The target was nucleoside 2-deoxyribosyltransferase.

Target sequence: MAVYLAGPDVFLPDPAGRAAALKSVCARHGLRGVSPLDALDGGDPAGWAALPEPLRIARRNEAHIAACAGLIANLTPFRGPSADVGTVFELGFMRALGRPVFGWSNAAQPFAARTLGFLGEAAAPDGQGGWRDGEGLLVEAFTLPAGGALADNLMVDGAVHASGGHLVVRDIRPASRWTDLAAFEHVVQLAAAALVL

Starting nanobody, numbered sequentially along its chain: EVQLVESGGRLVRTGGSLRLSCAASGSNVILDRSGWFRQAPGKEREVVALIYNGDSSIWHADFVKGRFTISRDNAKNTVYLQMNSLKPEDTAVYYCAAYSSEVVKYYWGQGTQVTVSS

Predicted starting complex, target first:
Amino acid sequence: MAVYLAGPDVFLPDPAGRAAALKSVCARHGLRGVSPLDALDGGDPAGWAALPEPLRIARRNEAHIAACAGLIANLTPFRGPSADVGTVFELGFMRALGRPVFGWSNAAQPFAARTLGFLGEAAAPDGQGGWRDGEGLLVEAFTLPAGGALADNLMVDGAVHASGGHLVVRDIRPASRWTDLAAFEHVVQLAAAALVL
Amino acid sequence: EVQLVESGGRLVRTGGSLRLSCAASGSNVILDRSGWFRQAPGKEREVVALIYNGDSSIWHADFVKGRFTISRDNAKNTVYLQMNSLKPEDTAVYYCAAYSSEVVKYYWGQGTQVTVSS
Repeated sequence: MAVYLAGPDVFLPDPAGRAAALKSVCARHGLRGVSPLDALDGGDPAGWAALPEPLRIARRNEAHIAACAGLIANLTPFRGPSADVGTVFELGFMRALGRPVFGWSNAAQPFAARTLGFLGEAAAPDGQGGWRDGEGLLVEAFTLPAGGALADNLMVDGAVHASGGHLVVRDIRPASRWTDLAAFEHVVQLAAAALVL
Repeated sequence: EVQLVESGGRLVRTGGSLRLSCAASGSNVILDRSGWFRQAPGKEREVVALIYNGDSSIWHADFVKGRFTISRDNAKNTVYLQMNSLKPEDTAVYYCAAYSSEVVKYYWGQGTQVTVSS
């Protein structure tokens, strides 16, 4: 059973080595990992030859997603308080196909707190228990029952929940944020169990 | 509440064919995905085939590839499993299952017995 491996991992110094490591973890749990770096079975359709490279890559990624039974997203905050926007798009694409989506993150700080930390002194209390940024825009502060917290924007956590997937978050120090795969292995175990329905 | 009812399980000879049906009835909850599972005596339940409502794509386990085909009739709200070239090791109780994201719920049928004689 194939799973698409979404994440900013393609931007790491050795993206091919990272893809191989993720696929190795998937294989240990009976799954076939599909990387954005993989060629399509049978290659790209001939009709794509005129497309600029970024547009071909986008279509290839969507074709990979459509061929997989589920998606595992690296939701570790990337260049800001939220996950990589391309990863979030791909997660939403799989969710719309009615297939389970899974996420993992090496940042345990709740999304609202992470956003406030990112804004720093630009964030100010609004006098009603909330916060606004330096442009007066509201900082998202939704919570979950039983002391739970959102890992990212409510659409991200909500897609994982609605799909019947799982979200694994670990508190990994920044020095290991892009190398530690413990949360990934845990979510792969959960995905292997859940993808049988 | 959705109810899944399997039918079509019976005794068949090796090399024979059989079609299982899974009718969904009850409320009009949209089902995101459906599938067939089987459990032989003394073994764990295993996935046989899946169908996804979004694009009607399908997946089959390697042990049934080329022999079994999952399909869906939306007008009848029914999922089928066409089983060809049956072997004694296909003997099991076959279960239909489905998932709805509208209510975040899995639904299971009660199962139908398939027995393949040598």

All structures and changes in binding described here were predicted by computation, not measured.

In the first round, Y99M in the binder's CDR3 scored below the starting design, which remained the baseline. Y99 had rested against target residues A162, S163 and G164 and hydrogen-bonded to the backbone of A162 and G164. With methionine, the binder could not be placed reliably. A flexible chain may have covered this stretch less well than a flat ring.

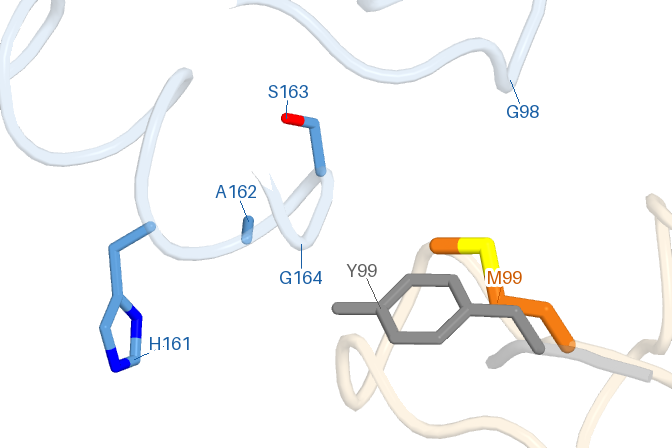
Y99M laid onto the earlier pose, with the old side chain in gray, the new one in orange and target residues G98 and H161 to G164 in blue. Dashes in these pictures mark polar contacts in a single prediction; the text follows the consensus of the predictions, so the two can differ.

Next, L50V in CDR2 underperformed in silico. L50 had only grazed the target's M1, L195 and L197, at the two ends of its chain. The variant gave no dependable structure, but valine is shorter than leucine and may have fallen out of reach of these nonpolar residues.

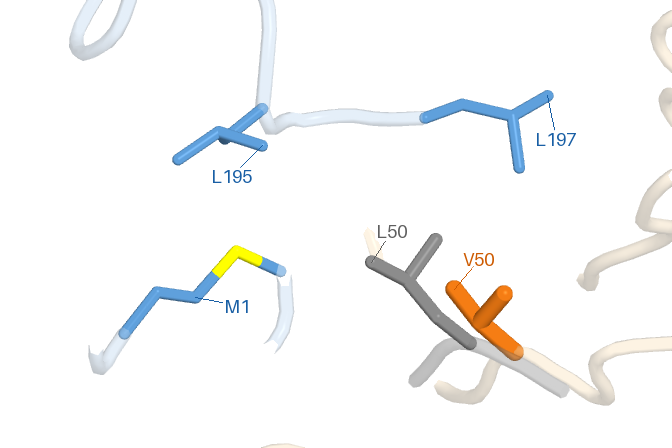
L50V beside target residues M1, L195 and L197.

The paired replacements D32E/Y99I came out behind in the prediction. D32 in CDR1 had formed a salt bridge with target R95, and glutamate kept that charge on a longer arm. Isoleucine removed the ring that had lain along target A162 to G164. No clear binding geometry emerged, and either change could have been responsible.

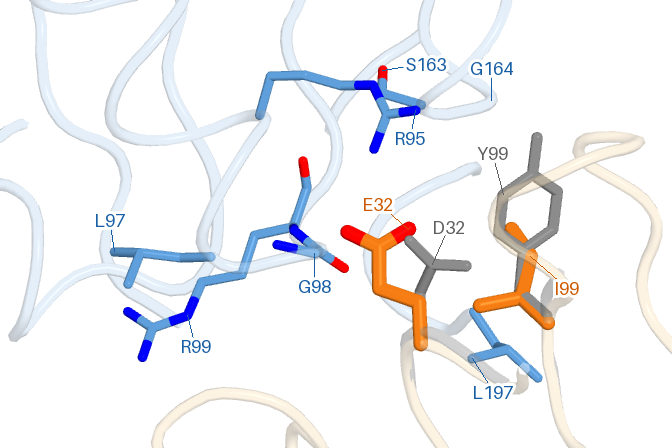
D32E/Y99I laid onto the earlier pose, near target R95, G98, S163 and G164.

A97I, at the base of CDR3, was predicted to destabilize the complex. The alanine had made only marginal contact with target L197, and the variant's position on the target was uncertain. There may have been too little room for a branched side chain, though so faint a contact explained little.

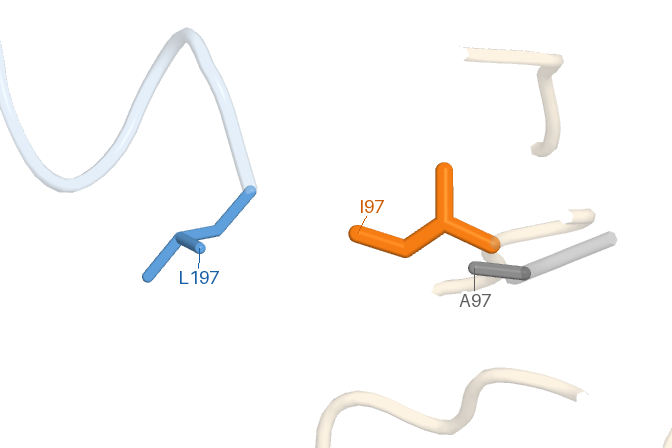
A97I with target residue L197.

In the fifth round, G54L/S101Y scored below the baseline. G54 in CDR2 had just brushed target L97, while S101 in CDR3 had hydrogen-bonded to target R95 and sat against A162. Tyrosine could have crowded the serine's site, but without a reliable structure or separate variants, the effects of the two replacements could not be told apart.

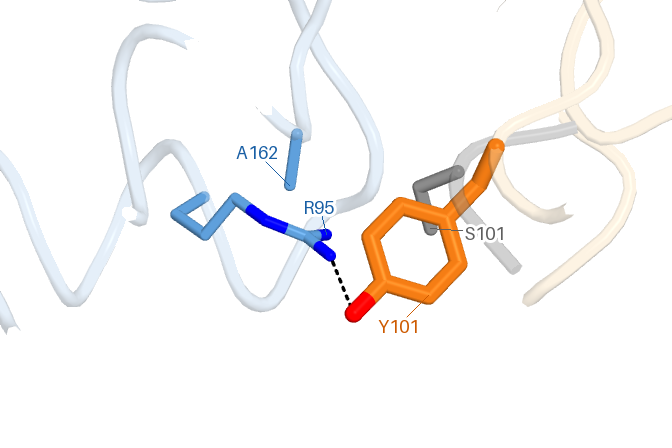
S101Y near target R95 and A162.

G54M/Y99F outperformed the starting design in silico and became the baseline. M54 settled against target L97, which glycine had scarcely reached. F99 kept the ring's contacts with target A162, S163 and G164 but, lacking a hydroxyl, gave up the backbone hydrogen bonds. Those bonds were apparently dispensable in this combination, which suggested that the ring mattered more. The gain could not be assigned to either replacement alone.

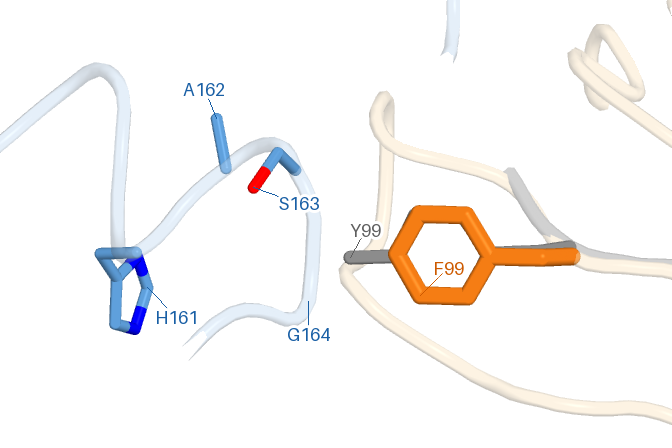
Y99F alongside target H161, A162, S163 and G164.

Y106T in CDR3 came out far ahead in the prediction and was carried forward. The tyrosine had leaned on target L197, whereas threonine hardly met it, and the binder's L50 now packed against L197 instead. Elsewhere, binder S101 lost its hydrogen bond to target R95, and binder V104 its contact with target H161. Removing the bulky ring may have let the target's C-terminus sit more comfortably against the nanobody, although the contacts did not fully explain so large a gain.

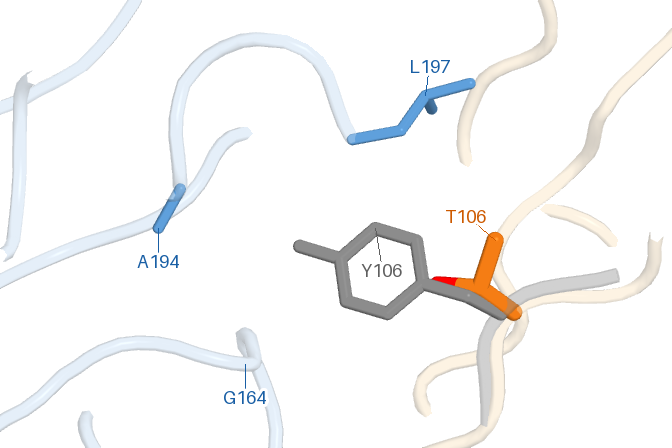
Y106T with target residues G164, A194 and L197.

On this new baseline, L50K was predicted to destabilize the complex greatly. It put a positive charge where leucine had made a hydrophobic contact with target L197, and no trustworthy arrangement of the two proteins resulted. The likely cost was stripping water from a charged group in nonpolar surroundings.

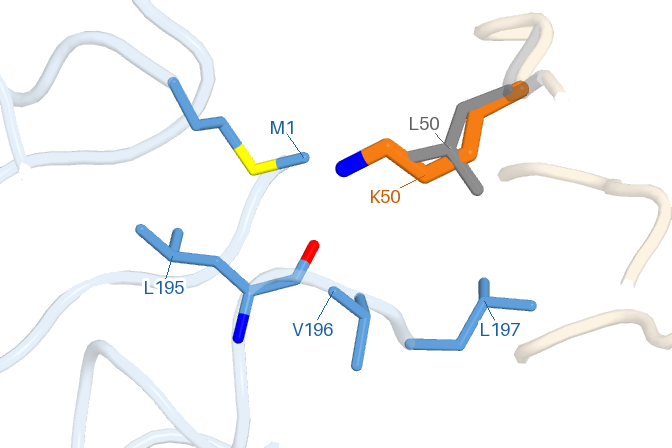
L50K laid onto the earlier pose, among target M1, L195, V196 and L197.

D32E/L50W scored far below the baseline and left the binding geometry unresolved. By this stage, binder D32 lay against target G98 rather than pairing with R95, and binder L50 still met target L197. Both replacements added bulk at existing contacts, so crowding at either was plausible.

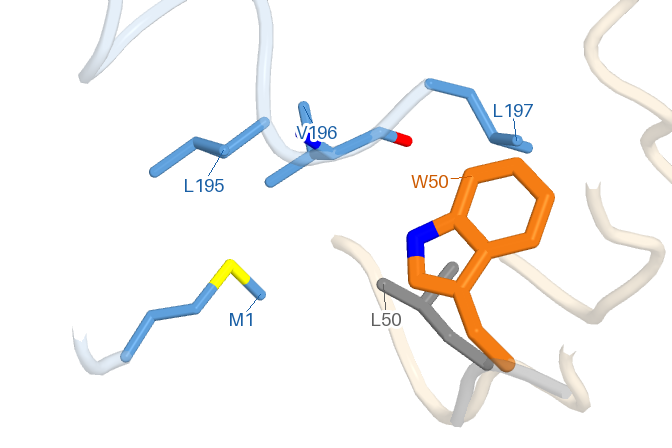
L50W laid onto the earlier pose, with target M1 and L195 to L197.

In the tenth round, S57Y/S101E underperformed in silico. Y57 in CDR2 traded the serine's hydrogen bond to target R99 for packing against C68, A69 and R99. E101 formed a salt bridge with target R95, which serine had only skimmed in the baseline, and binder Y52 gained a hydrogen bond to the backbone of target L195.

CDR1, however, lost ground. D32 no longer touched target G98, and R33 lost both its hydrogen bond to the G98 backbone and its contact with target L197. These losses may have outweighed the new interactions, a reminder that an added salt bridge need not improve the interface as a whole.

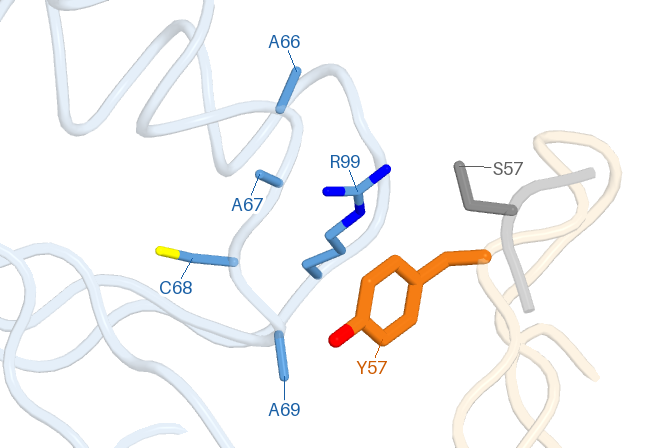
S57Y near target A66 to A69 and R99.

The CDR1 replacements D32T/R33Q came out far behind in the prediction. D32 had rested on target G98, while R33 had hydrogen-bonded to the backbone of target G98 and S163 and lain against P100 and L197. The variant could not be positioned with confidence. Glutamine, shorter and uncharged, probably could not tie these separate segments together as arginine had, although T32 may have contributed.

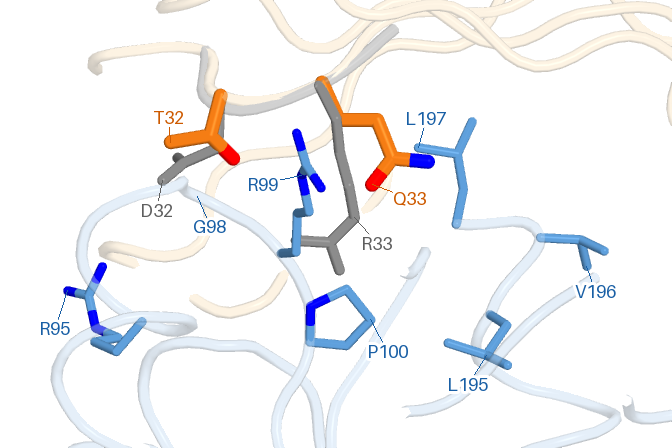
D32T/R33Q laid onto the earlier pose, near target R95, G98, P100 and L197.

R33E/Y52A underperformed in silico by a wide margin, with no well-defined complex. A glutamate carboxylate cannot donate hydrogen bonds to backbone carbonyls as arginine does. Alanine, meanwhile, removed the CDR2 ring that had covered target A69 and R99. Either loss could have accounted for the result.

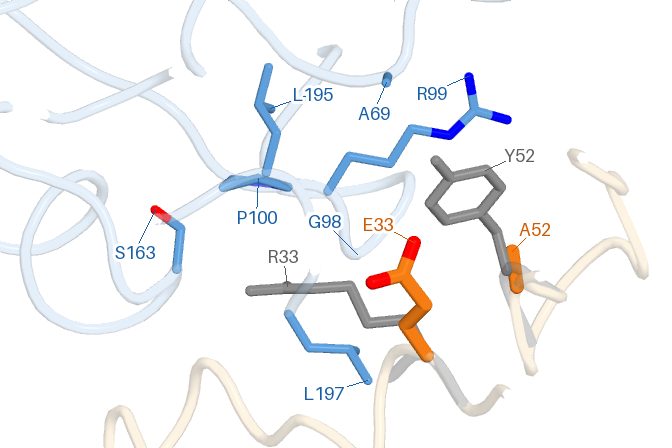
R33E/Y52A laid onto the earlier pose, near target A69, G98, R99, P100 and S163.

V104L in CDR3 scored far below the baseline. Valine had fitted against target A162, and the leucine variant found no convincing placement. Since both side chains are hydrophobic, the difference presumably lay in shape: leucine reaches farther and branches one carbon later, which may not have suited a close approach to this helix.

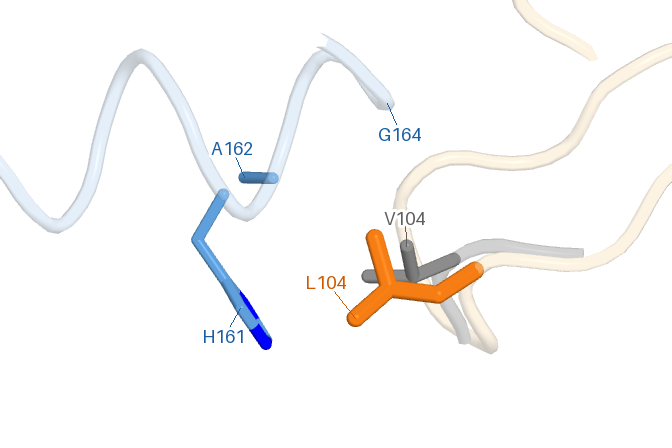
V104L beside target H161, A162 and G164.

In the fourteenth round, M54V was predicted to stabilize the complex and entered the baseline. Both side chains packed against target L97, so the contacts alone did not explain the gain. Valine may have supplied similar hydrophobic contact while having less flexibility to lose on binding.

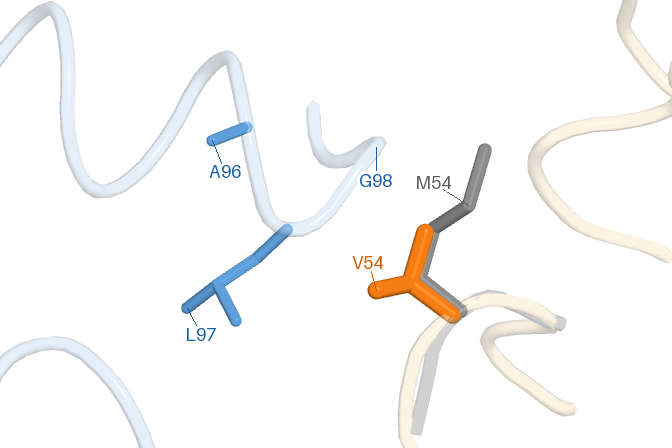
M54V with target residues A96, L97 and G98.

L50W, now made on its own, came out far behind in the prediction. Leucine had been touching both M1 and L197 of the target, and with tryptophan the binder's placement became unreliable. The indole was probably too large for this space, which suggested that L50W could also have sufficed for the earlier outcome of D32E/L50W.

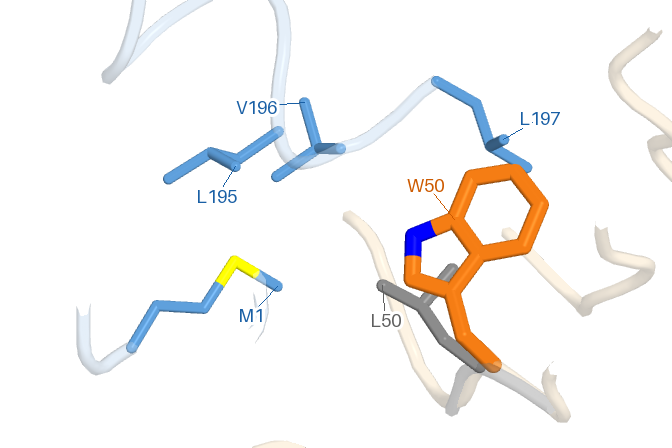
L50W laid onto the earlier pose, beside target M1, L195, V196 and L197.

S101W was predicted to destabilize the complex strongly. In the current baseline, the serine again hydrogen-bonded to target R95 and sat against A162. The variant yielded no credible structure, but losing the hydroxyl and forcing a large ring between these residues offered a likely explanation, consistent with the earlier round that included S101Y.

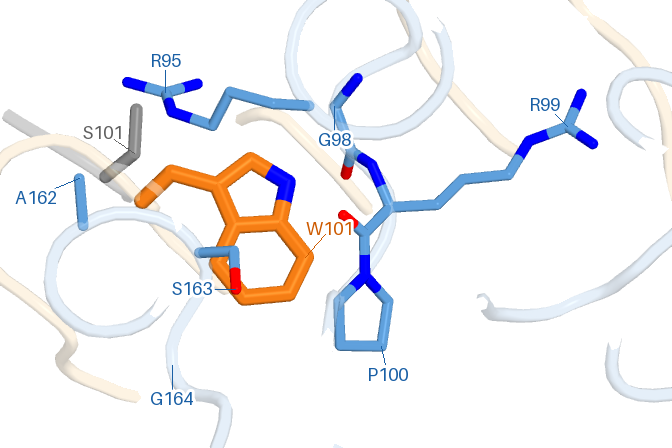
S101W laid onto the earlier pose, near target R95, G98 to P100 and A162 to G164.

L50I/I58T, both in CDR2, scored above the baseline and were kept. I50 held on to target M1 but no longer packed against L197, and binder Y52 lost its contact with target A69. Neither isoleucine nor threonine at position 58 touched the target consistently. No new contact accounted for the improvement, which could have come from either replacement, perhaps through the preference of beta-branched residues for a strand conformation.

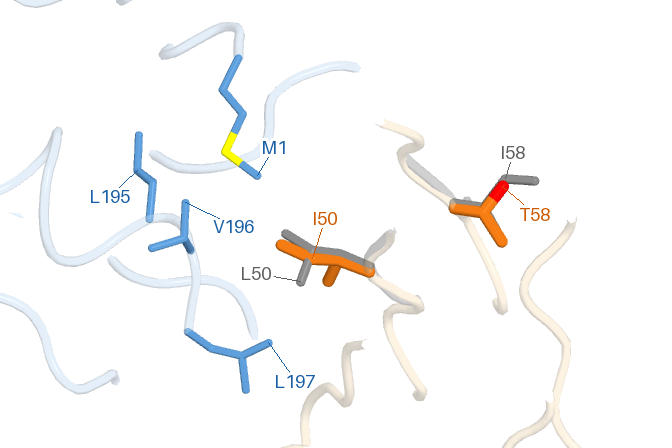
L50I/I58T with target M1, L195, V196 and L197.

S101D scored far below that baseline. The serine had retained its hydrogen bond to target R95 and its contact with A162. Aspartate could in principle have paired with the arginine, yet no secure binding geometry was found. A carboxylate is costlier to desolvate than a hydroxyl, and on so short a side chain it may have missed the salt bridge that glutamate had reached.

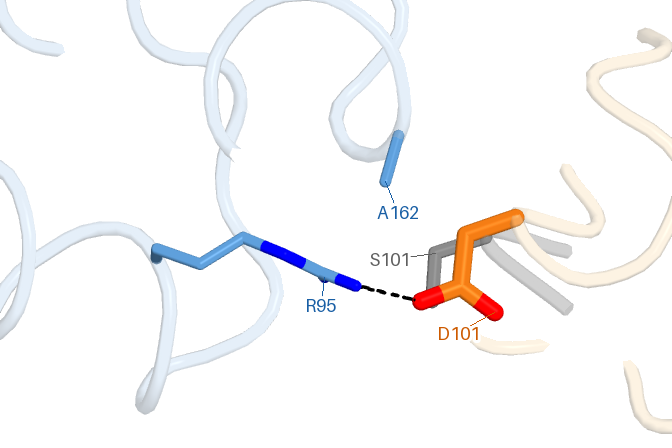
S101D near target R95 and A162.

The best design overall was the one from the seventeenth round. It carried L50I/G54V/I58T/Y99F/Y106T relative to the start, came out far ahead of it in the prediction and had a confidently modelled interface.

Final sequence: EVQLVESGGRLVRTGGSLRLSCAASGSNVILDRSGWFRQAPGKEREVVAIIYNVDSSTWHADFVKGRFTISRDNAKNTVYLQMNSLKPEDTAVYYCAAFSSEVVKTYWGQGTQVTVSS

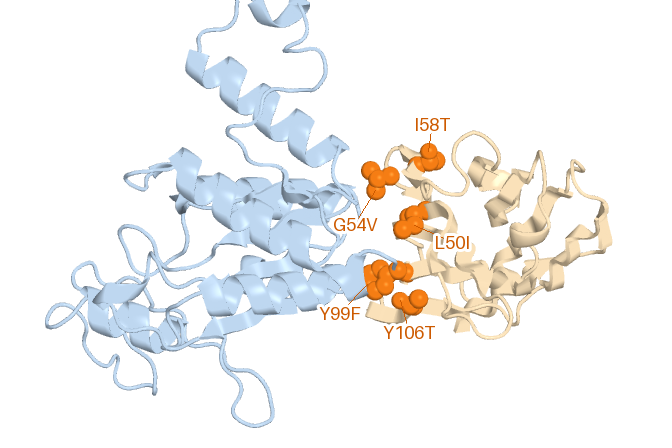
The whole final complex, with the target in pale blue, the binder in pale orange and the side chains that differ from the start as orange spheres.

Against this target, the predictions favored a binder that combined polar anchors with closely fitted hydrophobic contacts. Binder R33 linked the backbone of target G98 and S163 while lying against P100 and L197, with binder D32 resting on G98. Binder Y52, D55 and S57 met target R99 with a ring, a negative charge and a hydroxyl. Binder F37, V47, I50 and W59 covered the target's chain ends at M1, V196 and L197, although F37, V47, D55 and W59 were never varied.

The preferred side chains on the binder were leucine or isoleucine at 50, a compact valine at 54 against target L97, and an aromatic ring at 99 along target S163 and G164. Serine suited 101, facing target R95, valine suited 104, beside target H161 and A162, and threonine was much preferred to tyrosine at 106. The predictions disfavored shortening, charging or greatly enlarging residue 50, adding bulk at 97 or 104, and placing a large or acidic side chain at 101. Variants that lost R33 also fell far behind, though always in company with another replacement.